Interviewer: The target is the enamine deaminase RidA from Alphaproteobacteria: MPLSRGVAAGGFIFVSGQLGFGPDGELVEGGVSVQTQKTLLNIEAILQQAGATLDDVVKVTGWLASETDFPLFNEVYGAFFKFSPPARSMVVSKLLIPGALVELEAVAVCKT

The starting binder is a nanobody, numbered sequentially along its chain: EVQLVESGGGLVQAGGSLRLSCVASGIIVSTRQLAWYRQPPGNERDWVATIYRDIILYADSVKGRFTVSRDNAKNTLYLQMNSLEPEDTATYYCWDLNDTIWGQGTLVTVSS

Where does it sit?

Designer: Against the target helices bearing Q37, L41, E44 and F80, and the loop bearing P23 and E29. All structures and binding outcomes here are computed predictions, not measurements. Each trial mutates the template, the best binder so far.

Interviewer: In CDR3, L97 grazes target P23, V34 and K38, and N98 grazes P23 and K38. Is L97Y/N98T likely to reinforce the interaction?

Designer: No, likely badly undermined. No reliable pose emerges, and either mutation could be responsible.

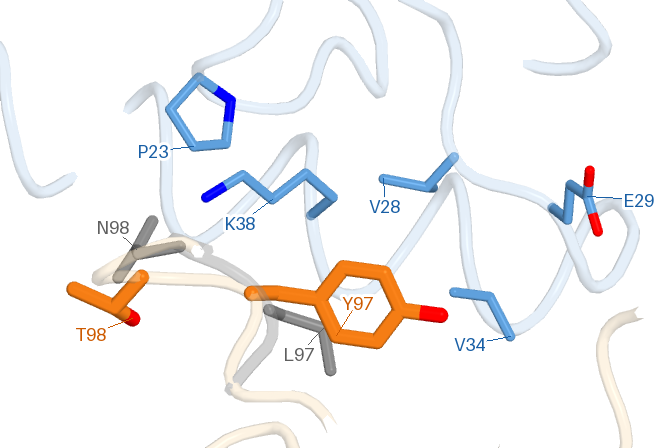
L97Y/N98T near target P23, V34 and K38, with old side chains gray, new ones orange and target residues blue. Dashes in these pictures mark polar contacts in a single prediction; the discussion ignores those that don't recur across predictions.

Interviewer: T50 in CDR2 packs against and hydrogen-bonds to target Q37, while D99 in CDR3 brushes P23. Should I expect T50H/D99I to boost binding?

Designer: No, expect a steep decline, with no dependable pose. Histidine may be too bulky for threonine's place, though it isn't tested alone.

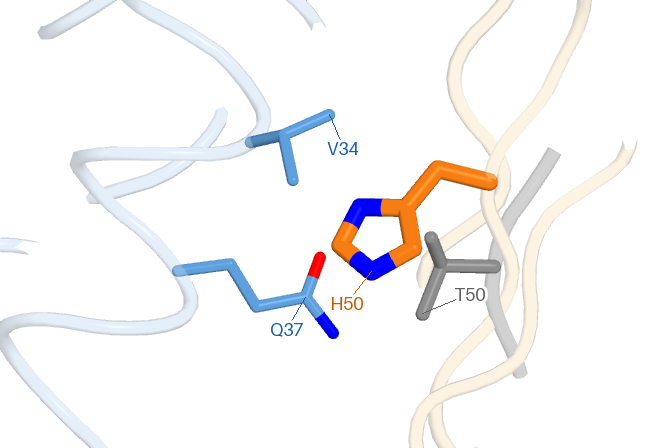
T50H beside target V34 and Q37.

Interviewer: Say whether N98T alone, by target P23 and K38, hurts or helps.

Designer: It hurts predicted binding severely, leaving the pose uncertain. Asparagine's faint contacts don't explain why.

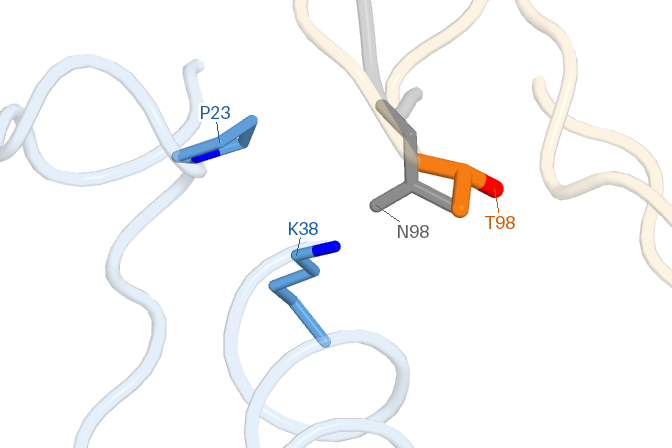
N98T beside target P23 and K38.

Interviewer: I55 in CDR2 packs against target A79 and F80. Is I55M/L97K/D99E, which also changes two light CDR3 contacts, harmful or helpful?

Designer: Very harmful, apparently: the prediction finds no convincing pose. Lysine near target K38 could be repelled, but the three effects can't be separated.

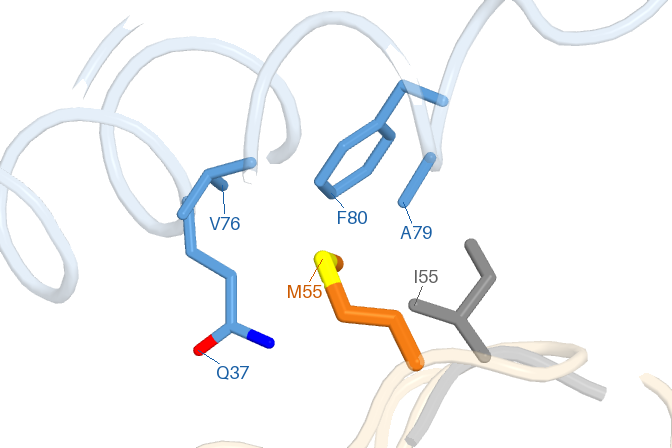
I55M beside target A79 and F80.

Interviewer: L57 in CDR2 rests on target Q37 and V76. How should L57N rank against the template?

Designer: Below it in predicted binding. Asparagine hydrogen-bonds to target S33 and meets V34, but the pose shifts, and framework Y37 and R45 lose target E29. The new bond seems poor compensation.

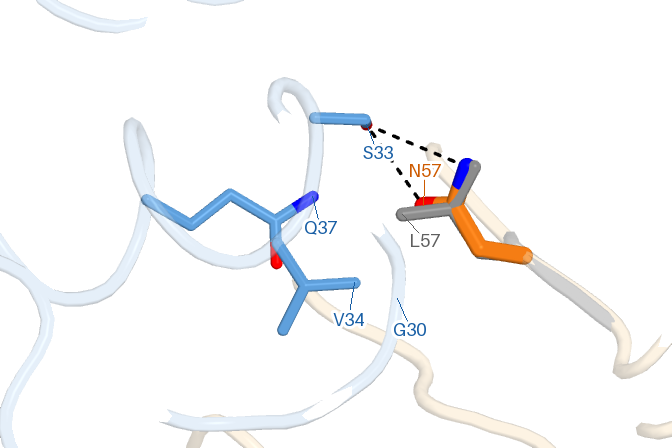
L57N near target S33, V34 and Q37, with the old binder laid onto the new pose.

Interviewer: Y52 in CDR2 packs against target L41 and hydrogen-bonds to E44; L97 and D99 make glancing contacts. Is Y52K/L97I/D99T likely to reinforce the interaction?

Designer: No, likely greatly weakened, without a trustworthy pose. Losing the ring against L41 is one plausible cause.

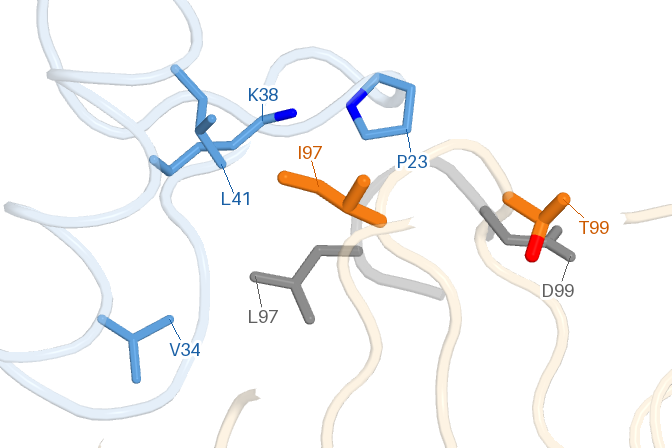
L97I/D99T near target P23 and K38, with the variant laid onto the template's pose.

Interviewer: T100 in CDR3 lies against target P23 and D24. Should I expect a boost from T100K?

Designer: No, expect a sharp drop, with no settled pose. Despite the acidic neighbor, a long side chain may not fit.

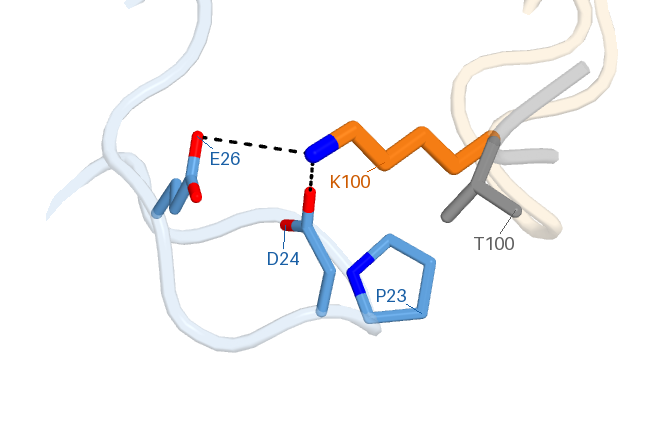
T100K beside target P23, D24 and E26.

Interviewer: Does L57Q, replacing the leucine on target Q37 and V76, hurt or help?

Designer: It hurts greatly in the prediction, and no clear pose remains. Both amides fare poorly, suggesting this spot prefers a hydrophobic side chain.

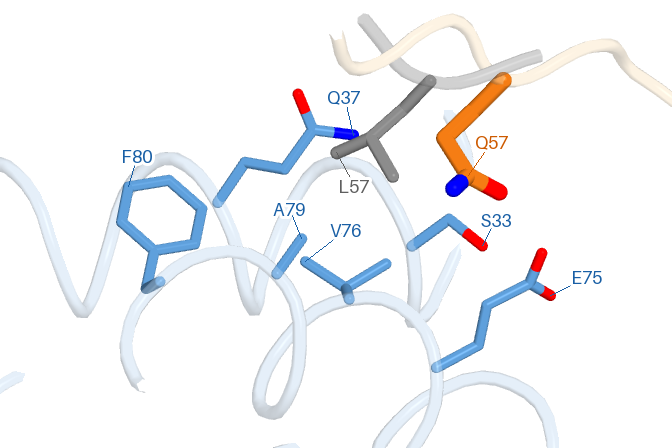
L57Q beside target Q37, V76 and A79.

Interviewer: T50S/D99W/T100V changes the hydrogen-bond partner of target Q37 and two residues by P23. Harmful or helpful?

Designer: Apparently very harmful, with no credible pose predicted. Serine gives up a methyl and tryptophan adds bulk; either might matter, as might the valine.

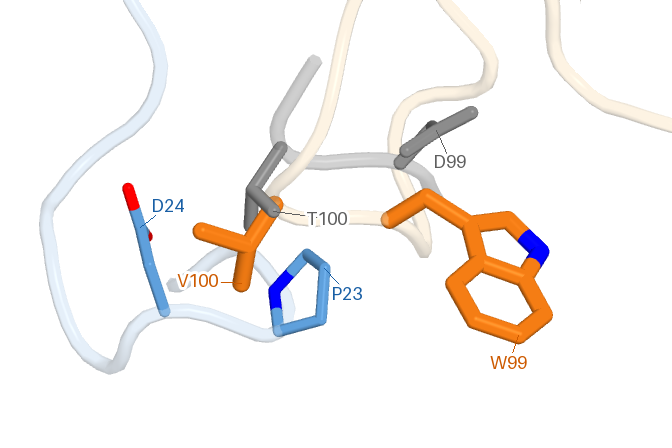
T100V/D99W beside target P23 and D24.

Interviewer: D99 skims target P23, and T100 presses on P23 and D24. Where should D99T/T100G rank?

Designer: Above the template in predicted binding, so it takes over. Both new residues only brush P23. Removing a charge near target D24, or easing crowding, may help.

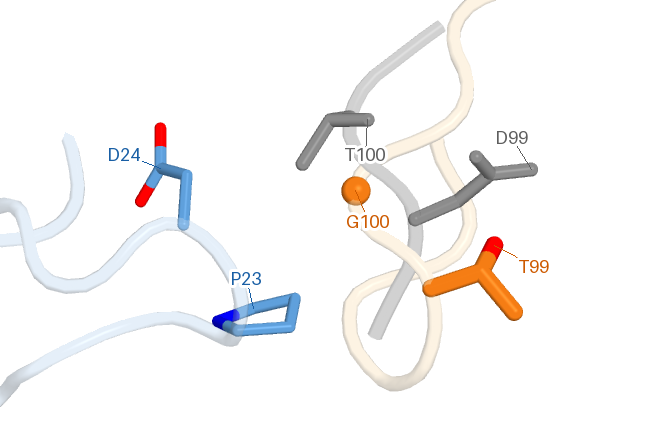
T100G/D99T beside target P23 and D24.

Interviewer: Is G100R, at that slight contact with target P23, likely to reinforce the interaction?

Designer: No, likely heavily undermined, with the pose in doubt. As with lysine, length or positive charge seems unwelcome here.

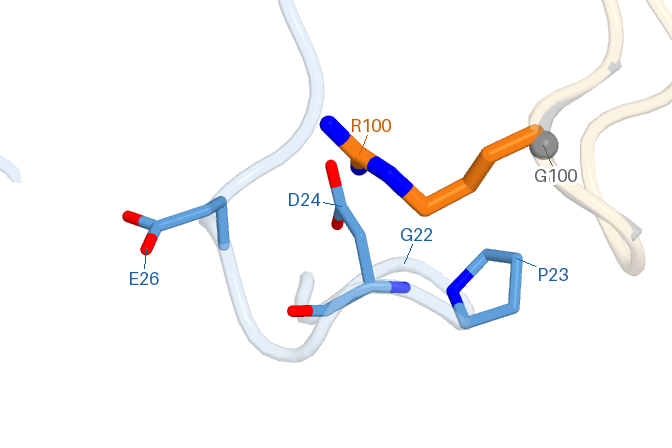
G100R near target P23, D24 and E26, with the variant laid onto the template's pose.

Interviewer: L97 hardly reaches target P23 and K38. Should I expect L97M to boost binding?

Designer: Yes, a boost is likely, and the template adopts it. M97's backbone hydrogen-bonds to target K38, and binder L57 gains packing on A79. The flexible, unbranched side chain may let the loop settle closer.

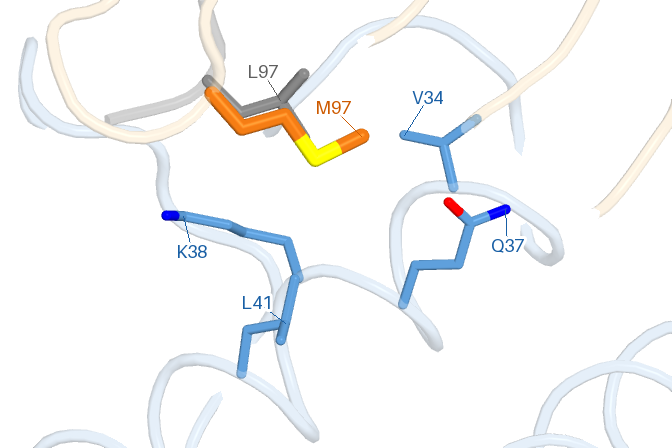
L97M beside target K38 and L41.

Interviewer: D54 in CDR2 grazes target K82, and G100 grazes P23. Say whether D54W/G100L hurts or helps.

Designer: It hurts predicted binding badly, yielding no firm pose. Bulk at 100 is again suspect, as is losing an acid near K82.

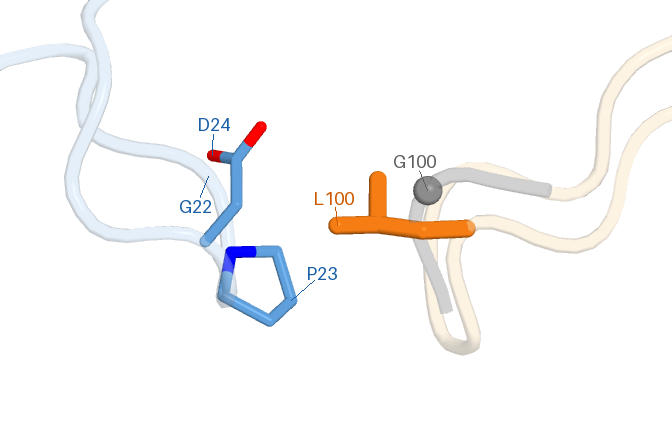
G100L beside target G22, P23 and D24.

Interviewer: N98 now just brushes target P23. Is N98F harmful or helpful?

Designer: Very harmful, the prediction suggests. The ring only skims target P23 and K38, while the pose shifts. Binder Q33 gains a hydrogen bond to Q37, but Y37 and R45 lose E29. Perhaps the ring lacks room in this template.

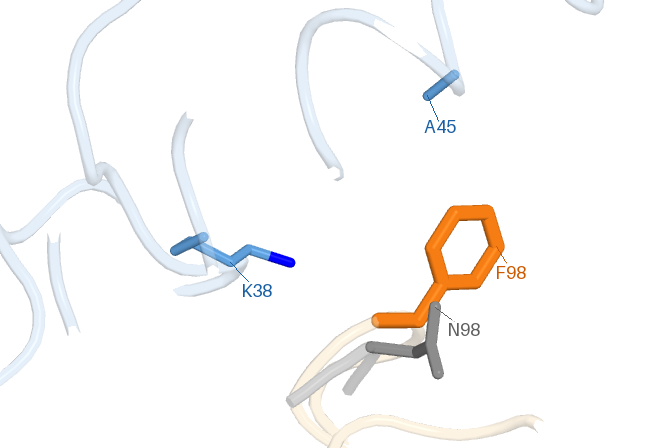
N98F beside target K38 and A45.

Interviewer: W95 in CDR3 packs against target V28, and M97's backbone bonds to K38. How should W95Y/M97I rank?

Designer: Far below the template in predicted binding. Tyrosine merely grazes target P23, and isoleucine packs against K38 without the hydrogen bond. Both losses may count.

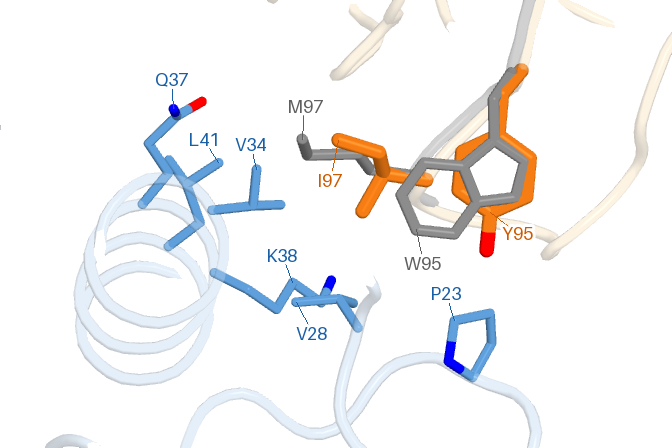
M97I/W95Y near target P23, V28 and K38.

Interviewer: L57 covers target Q37, V76 and A79, while N98 skims P23. Is L57K/N98L likely to reinforce the interaction?

Designer: No, likely much weakened, with no reliable pose. That fits a dislike of polar residues at 57, although N98L may contribute.

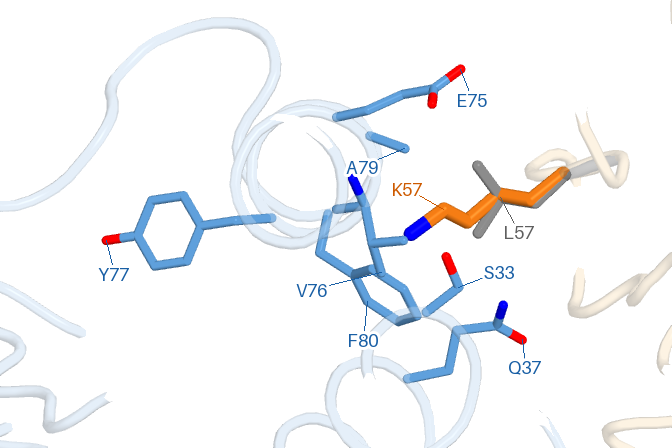
L57K near target Q37, V76 and A79, with the variant laid onto the template's pose.

Interviewer: Q33 in CDR1 packs against target L41, R53 in CDR2 forms a salt bridge with E44, and N98 brushes P23. Should I expect Q33A/R53K/N98F to boost binding?

Designer: Yes, a boost is likely, and all three join the template. Lysine keeps the salt bridge, alanine only grazes target L41, and F98 and M97 now pack against it. Since N98F alone fares badly, shrinking Q33 may make room for the ring, though R53K's part isn't isolated.

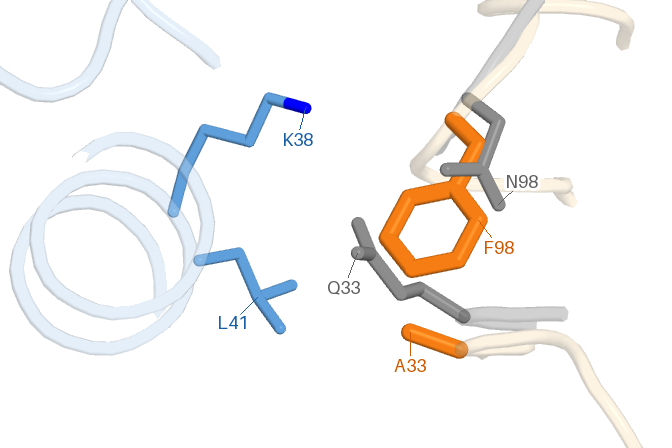
N98F/Q33A beside target K38 and L41.

Interviewer: Neither R32 in CDR1 nor I56 in CDR2 steadily touches the target. Does R32H/I56L hurt or help?

Designer: It helps predicted binding, and both are kept. Neither new residue makes a lasting contact, so the interface doesn't explain the gain.

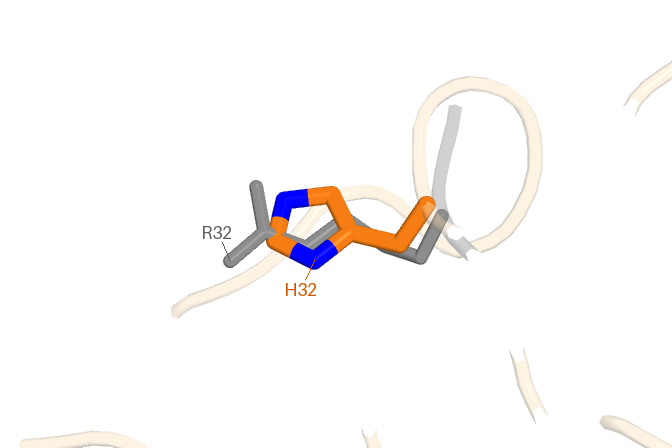
R32H, with no target residue close enough to be drawn.

Interviewer: Which design comes out best overall?

Designer: That last one, carrying R32H/Q33A/R53K/I56L/L97M/N98F/D99T/T100G. It has a confidently modelled interface and is predicted to bind far better than the start: EVQLVESGGGLVQAGGSLRLSCVASGIIVSTHALAWYRQPPGNERDWVATIYKDILLYADSVKGRFTVSRDNAKNTLYLQMNSLEPEDTATYYCWDMFTGIWGQGTLVTVSS

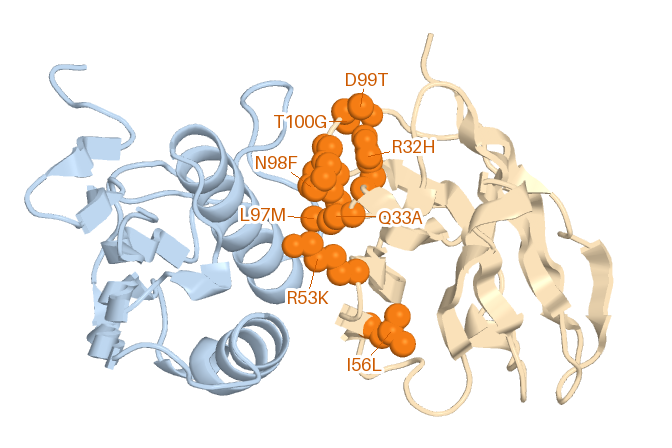
The final complex, target pale blue and binder pale orange, with side chains that differ from the start as orange spheres.

Interviewer: What does this target want from a binder?

Designer: The predictions favor hydrophobic cover on its helices: binder Y52, M97 and F98 around target L41, with a small residue at 33, and I55 and L57 across V76, A79 and F80. W95 covers target V28.

Polar contacts complete the interface. Binder T50 hydrogen-bonds to target Q37, Y52 to E44, and M97's backbone to K38. Binder K53, D54 and K63 pair with target E44, K82 and E75, while Y37 and R45 hold E29, a grip lost in both shifted, poorer poses.

The predictions favor glycine at 100, tested together with threonine at 99. They argue against long, positive side chains at 100, polar ones at 57, and changing N98 without adjusting its surroundings.